# Side-chain substitutions in a minibinder against a DUF433 protein

The binder covers a largely helical surface of a bacterial DUF433 domain-containing protein, where a tryptophan and a tyrosine lie among aliphatic and charged side chains, many of them acidic. It is a 69-residue minibinder that faces this surface mainly with its second and third helices.

Target sequence: MARHSLNLPKQLKQQAETWAQQQGVSLNQFILWAISEKMERLENQLDDPRFPHVAYQRGVAGQLTPKIRDTNIRVQTIVIAHRDWKLSHAQIAEDYDLTDIQVRDAWAFYQAHRDEIDAVITEEEILEQTRA

Starting binder sequence: MSELERKIEAFVNRILDESGGKAKIADAVPEISREILRLSRELGMERGEVAKELLAAYKRIYAEWKRAQ

In silico complex, binder last:
Amino acid sequence: MARHSLNLPKQLKQQAETWAQQQGVSLNQFILWAISEKMERLENQLDDPRFPHVAYQRGVAGQLTPKIRDTNIRVQTIVIAHRDWKLSHAQIAEDYDLTDIQVRDAWAFYQAHRDEIDAVITEEEILEQTRA
Amino acid sequence: MSELERKIEAFVNRILDESGGKAKIADAVPEISREILRLSRELGMERGEVAKELLAAYKRIYAEWKRAQ
């Protein structure tokens, strides 16, 4: 556990203590909750509004991965299927239970974020080779 | 039946057995992706060839499992 001293203005500290008491938690717990909530809001701001069917979602390790919204299917999954496996967008939609718009949005997101997605694909291919 | 077809059928039946016949392709994407790479490497085949065969077999065998329910 890491410790850090905070310089809180008197009024802010008192207000935070009052809210913490109302919620049945300590000031420390309230601050931790507020930090987590702020980080979640910033993560939601990462979404690219040009691609409404793509959202960044937190993985097991806490890292954010672009996925088709409301699914567990990553954008890179669509990229591999189309680019590497030569499946059409229509075939991908049928096989993965997605709409055509979802698949097109993921592909367009990839073209706008190519470096990010290519880097993840390459890293995962290297890891698979070392574990094979 | 080819070596590829035999291995694909064994894989798909295993996935469906483990899920009680409920796992659609979308539910098994990580496993499918790993198997495509494995078979491509083992048999010296293009990944796209393996992918098309595996996904087609998955849909066919999934339908067979549903009819047997």

All structures here are computed, and every statement about binding rests on a prediction for the interface, not on a measurement. Each variant is compared with the working design, meaning the best design up to that point.

## Helices 2 and 3 against target Y96, W85 and E128

The substitution A26M replaces an alanine early in binder helix 2 that rests against target Y96. The variant is predicted to bind much more weakly and is set aside. No reliable pose emerges, so the contacts of the methionine are unknown. A plausible reading is that the helix lies too close to the tyrosine to admit a long side chain.

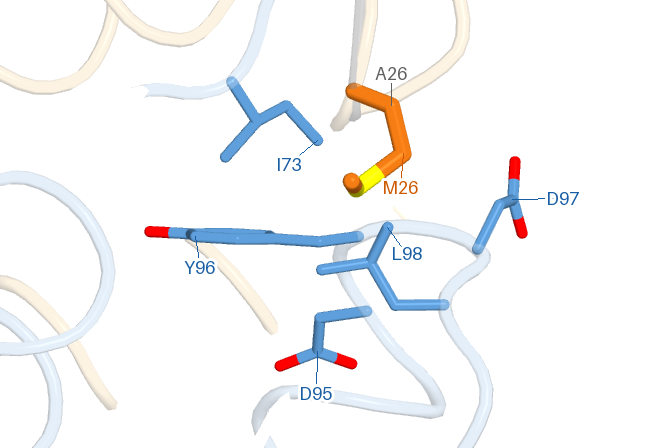
A26M laid onto the earlier design's pose near target I73, D95, Y96, D97 and L98, with the old side chain gray, the new one orange and target residues blue. Throughout, dashed lines are the polar contacts of just the one model drawn; only those that persist from model to model count as bonds in the text.

In binder helix 3, L55V shortens a leucine that only grazes target L87 and D95. Predicted binding is reduced, and the leucine stays. The variant cannot be placed on the target with confidence. Valine has less reach than leucine and is less suited to a helix, and either property could account for the loss.

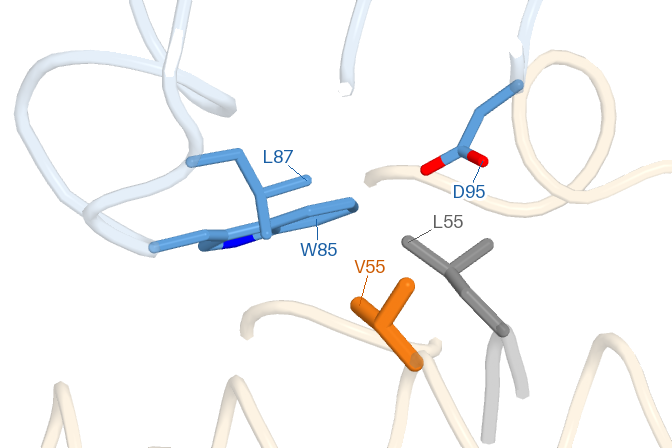
L55V with target W85, L87 and D95.

V29W puts a tryptophan in place of the helix 2 valine that lies against target T77 and Y96. This is predicted to weaken binding sharply, so it is not kept. The bound arrangement is uncertain, but the large indole ring probably needs more room than exists between the helix and the target.

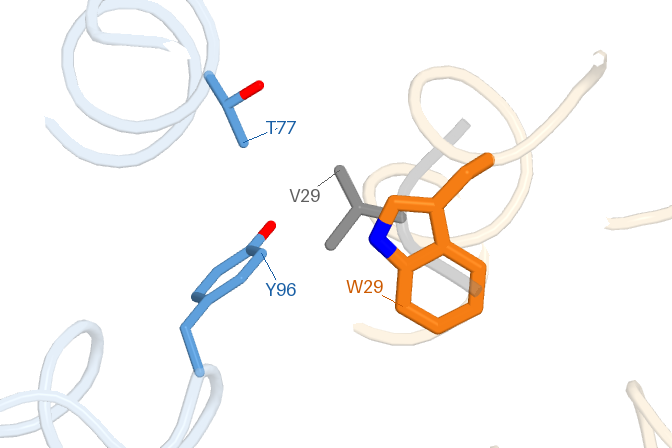
V29W with target T77 and Y96.

Further along helix 2, R34G removes an arginine that leans on target E128. The variant is expected to be a weaker binder and is dropped. It yields no dependable model of the complex. Glycine offers no side chain to the target and makes the backbone more flexible, so the cost may lie in packing, in helix stability or in both.

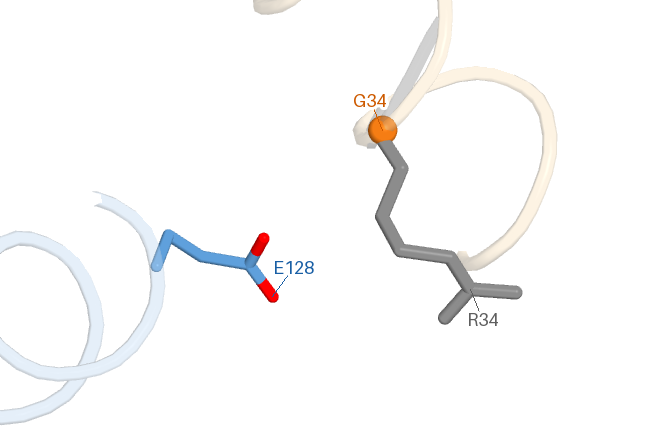
R34G laid onto the earlier design's pose, beside target E128.

A51K introduces a long, charged side chain where an alanine of binder helix 3 meets target W85. Predicted binding is greatly reduced, and the starting sequence remains the working design. With no trustworthy pose to inspect, the likeliest explanation is that lysine crowds a close approach to the tryptophan, perhaps also burying its charge.

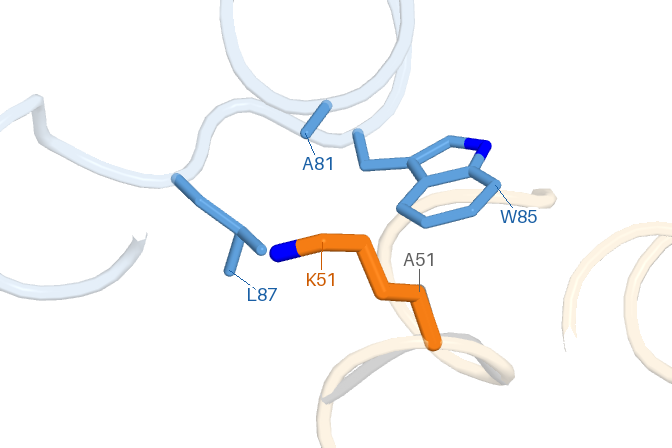
A51K laid onto the earlier design's pose, near target A81, W85 and L87.

## Around target W85 and across to Y96

I36V trims one carbon from a helix 2 isoleucine that also contacts target W85. The variant is predicted to bind much more tightly and becomes the working design. Valine still sits against W85, so the contacts alone do not explain the gain. The smaller side chain may let the helix settle more comfortably over the ring while keeping the contact hydrophobic.

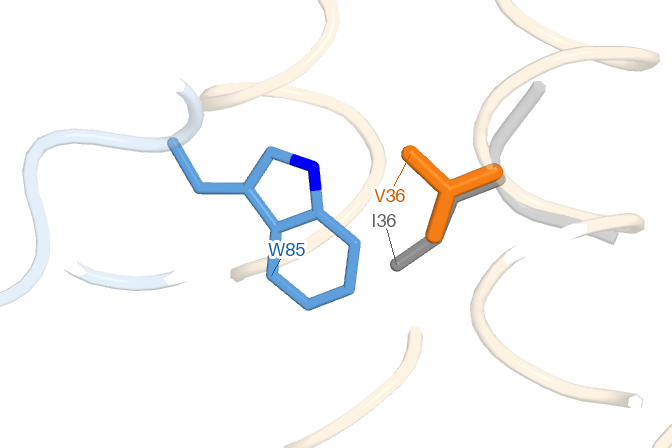
I36V with target W85.

R47E reverses the charge of a helix 3 arginine that forms a salt bridge with target E125. Predicted binding is essentially unchanged, and the arginine is retained. The glutamate gives up the salt bridge and instead makes a hydrogen bond to target W85. One polar interaction may roughly compensate for the other.

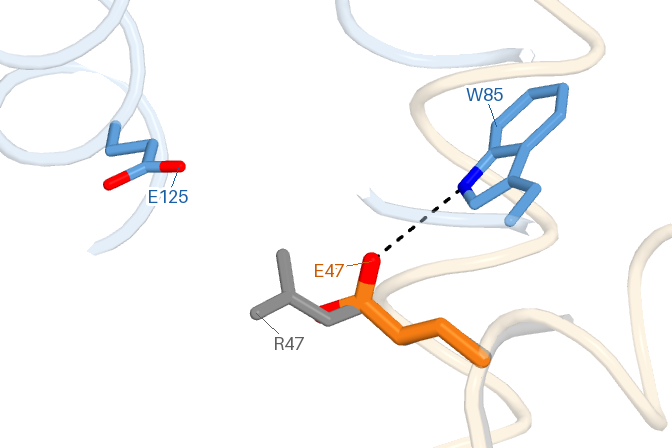
R47E with target W85 and E125.

V29A shrinks the binder valine that, in the current working design, contacts target T77. The substitution is predicted to strengthen binding greatly and is carried forward alongside I36V. The alanine lies against target Y96, and contacts appear elsewhere: binder S33 and L55 meet target W85, and binder L37 meets target E125. Taken with V29W, this suggests that a small residue at position 29 allows both helices to seat more closely.

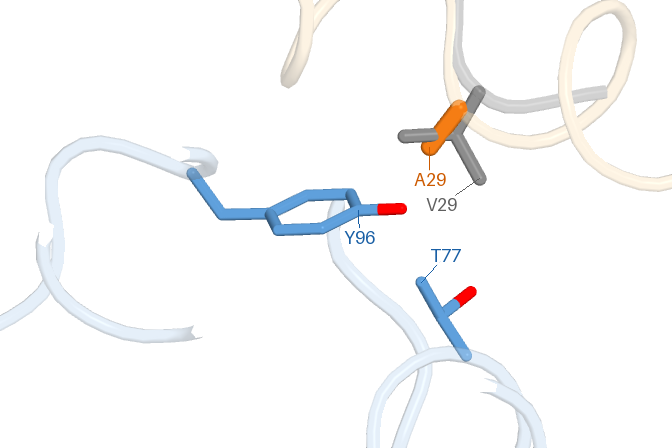
V29A with target T77 and Y96.

L55F places an aromatic ring at the binder leucine that now rests on target W85. The result is expected to be a much weaker binder and is not adopted. The phenylalanine touches target W85, L87, D95 and Y96, while binder I25 loses its contact with target D95. The ring may wedge the neighbouring surfaces apart despite its wider reach. Since valine is also disfavored, this position appears to suit the size and shape of leucine.

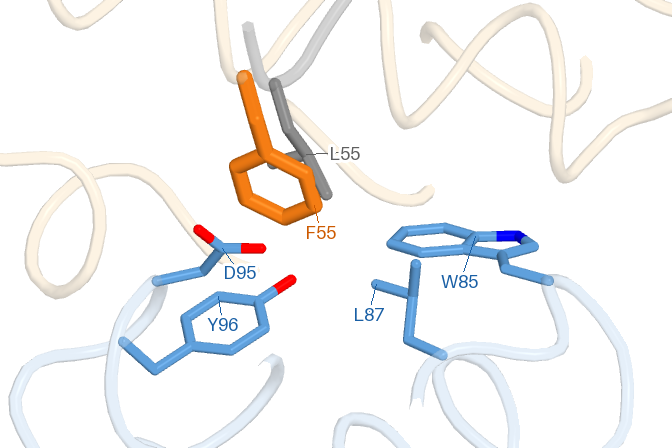
L55F with target W85, L87, D95 and Y96.

A51T adds a hydroxyl and a methyl group to the binder alanine facing target W85. This variant is predicted to bind far more weakly, so alanine stays. Its placement on the target is unreliable. Neutral threonine and charged lysine both carry a large penalty, which points to a lack of space at position 51, although their shared polarity could contribute.

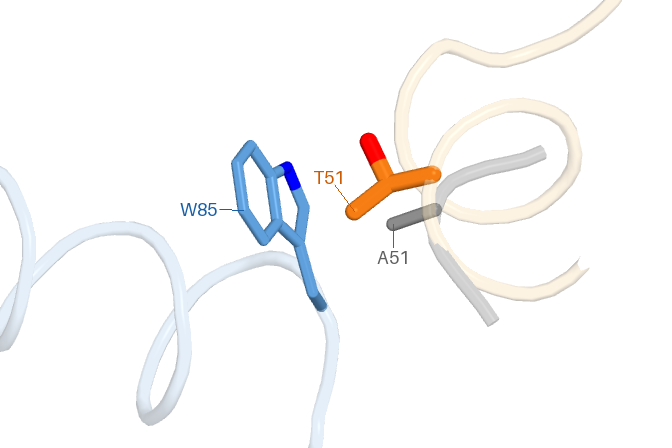
A51T with target W85.

## The middle of helix 2

S33E exchanges a binder serine in contact with target W85 for a longer, acidic residue. Predicted binding is improved, and the substitution joins I36V and V29A in the working design. The glutamate forms a salt bridge with target R74, makes a hydrogen bond to target T77 and lies along target T77, I80 and W85.

Glutamate probably suits this site because its methylene groups cover nonpolar surface while its carboxylate reaches polar partners. These gains appear to outweigh the nearby negative charge of target E124 and the loss of contacts from binder I25, A29 and R41 to target D95, Y96 and Q129, respectively.

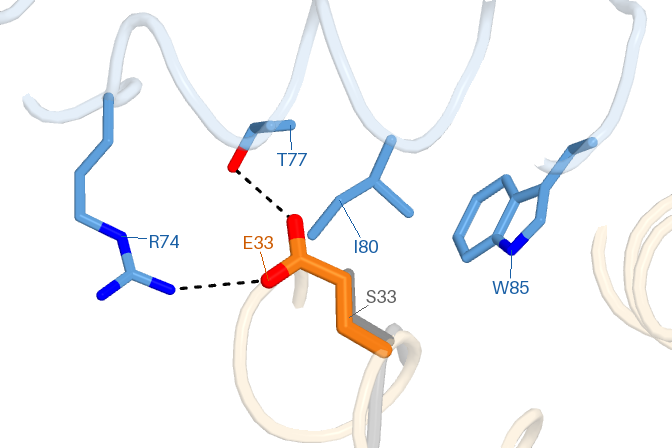
S33E with target R74, T77, I80 and W85.

I32L moves the branch point of a binder side chain that only brushes target W85. The variant is predicted to bind about as tightly as the working design, which keeps its isoleucine. Leucine is just as marginal to W85, which may be why the exchange matters little. A salt bridge appears between binder R47 and target D84 without evident benefit.

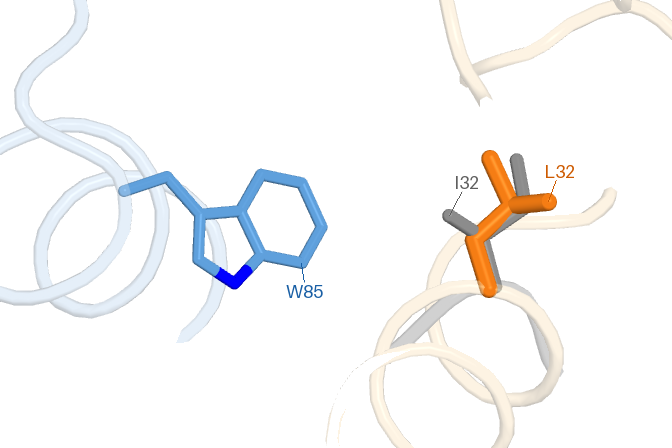
I32L with target W85.

R34N replaces the binder arginine that now sits near another positive charge, target R131. Predicted binding stays about level, and the substitution is not carried forward. Asparagine removes the like-charge pairing and rests against target E128. Arginine itself therefore seems dispensable. The cost of glycine, seen in an earlier working design, more likely reflects having no side chain at all.

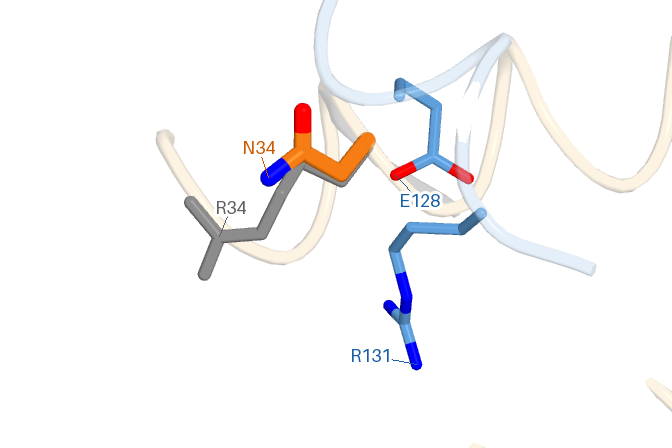
R34N with target E128 and R131.

## Positions facing target W85 and R74

G48A adds a methyl group to a helix 3 glycine that makes only glancing contact with target D84 and W85. The change has no clear effect on predicted binding, and glycine is kept. Both the new alanine and binder I32 now pack against W85. These contacts may add little because other binder residues already cover the tryptophan.

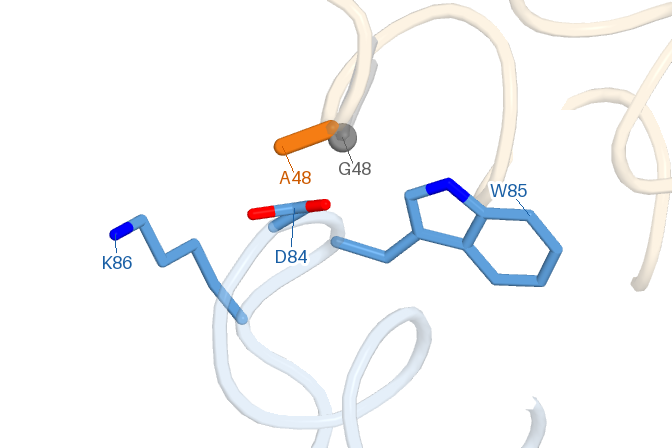
G48A with target D84, W85 and K86.

In helix 2, P30W swaps a proline at the fringe of target R74 for tryptophan. The variant is expected to be neither a stronger nor a weaker binder, so the working design stands. The indole merely skims target R74 and E124. It probably points mostly toward solvent, which would explain why a residue disfavored at neighbouring position 29 is tolerated here.

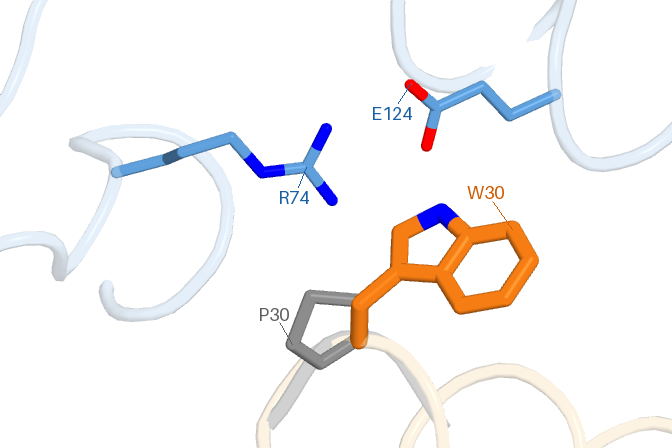
P30W with target R74 and E124.

V36F enlarges the binder valine that sits against target W85. This is predicted to weaken binding substantially, and valine is retained. The phenylalanine contacts target I80 as well as W85, but binder K52 comes away from target L87. Valine is preferred to both isoleucine and phenylalanine, consistent with a confined space in which extra bulk shifts the binder.

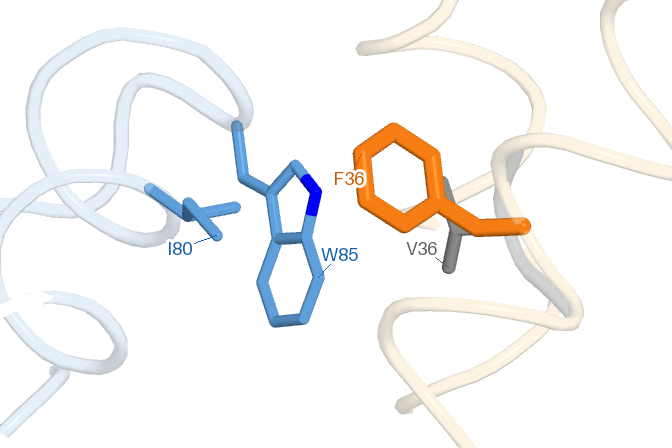
V36F with target I80 and W85.

G48V places a branched side chain at the binder glycine bordering target D84 and W85. Predicted binding is effectively unchanged, and the variant is not taken up. Valine contacts target W85 and K86, and binder I32 gains a contact with W85. Glycine, alanine and valine all fare alike, so position 48 seems to have spare room that brings little reward when filled.

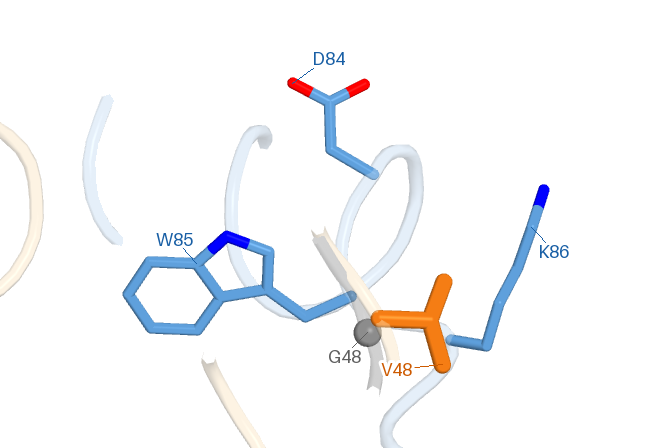
G48V with target D84, W85 and K86.

## The interface as a whole

The best design overall is V29A/S33E/I36V. It is predicted to bind much more tightly than the starting design, and its interface is modelled with confidence.

Final binder sequence: MSELERKIEAFVNRILDESGGKAKIADAAPEIEREVLRLSRELGMERGEVAKELLAAYKRIYAEWKRAQ

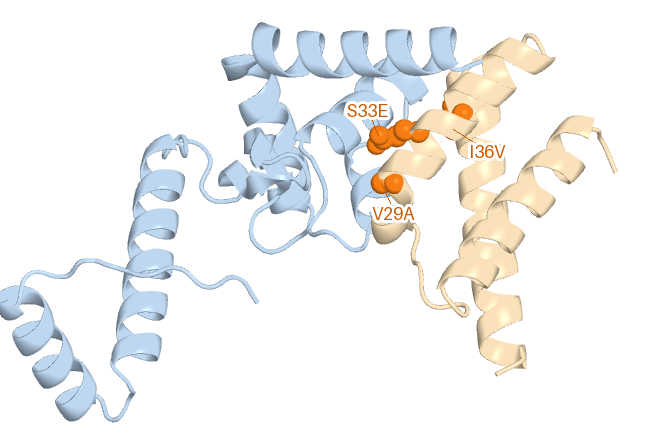
The final complex, with the target pale blue, the binder pale orange and the side chains of V29A/S33E/I36V as orange spheres.

The predictions favor a binder that fits closely around the target's two aromatic residues. Binder E33, V36, A51 and L55 surround target W85, while binder I25 and A26 cover target Y96. Among the residues tried, the preference is for alanine at binder positions 26, 29 and 51, valine at 36 and leucine at 55. At position 33, glutamate is favored over serine, probably because it combines packing with polar bonds to target R74 and T77.

Around this core, binder K24, R47 and K59 form modelled salt bridges with target D97, E125 and D95, respectively. Only R47 is varied, and it tolerates charge reversal, so the value of these bridges is not established. Binder positions 30, 32 and 48 also accept the substitutions tried, and position 34 accepts asparagine.

The predictions argue against glycine at binder position 34, valine at 55, and larger side chains at 26, 29, 36, 51 or 55, even when these reach more of the target. They favor compact nonpolar residues where the helices approach target W85 and Y96, together with an acidic side chain long enough to reach target R74.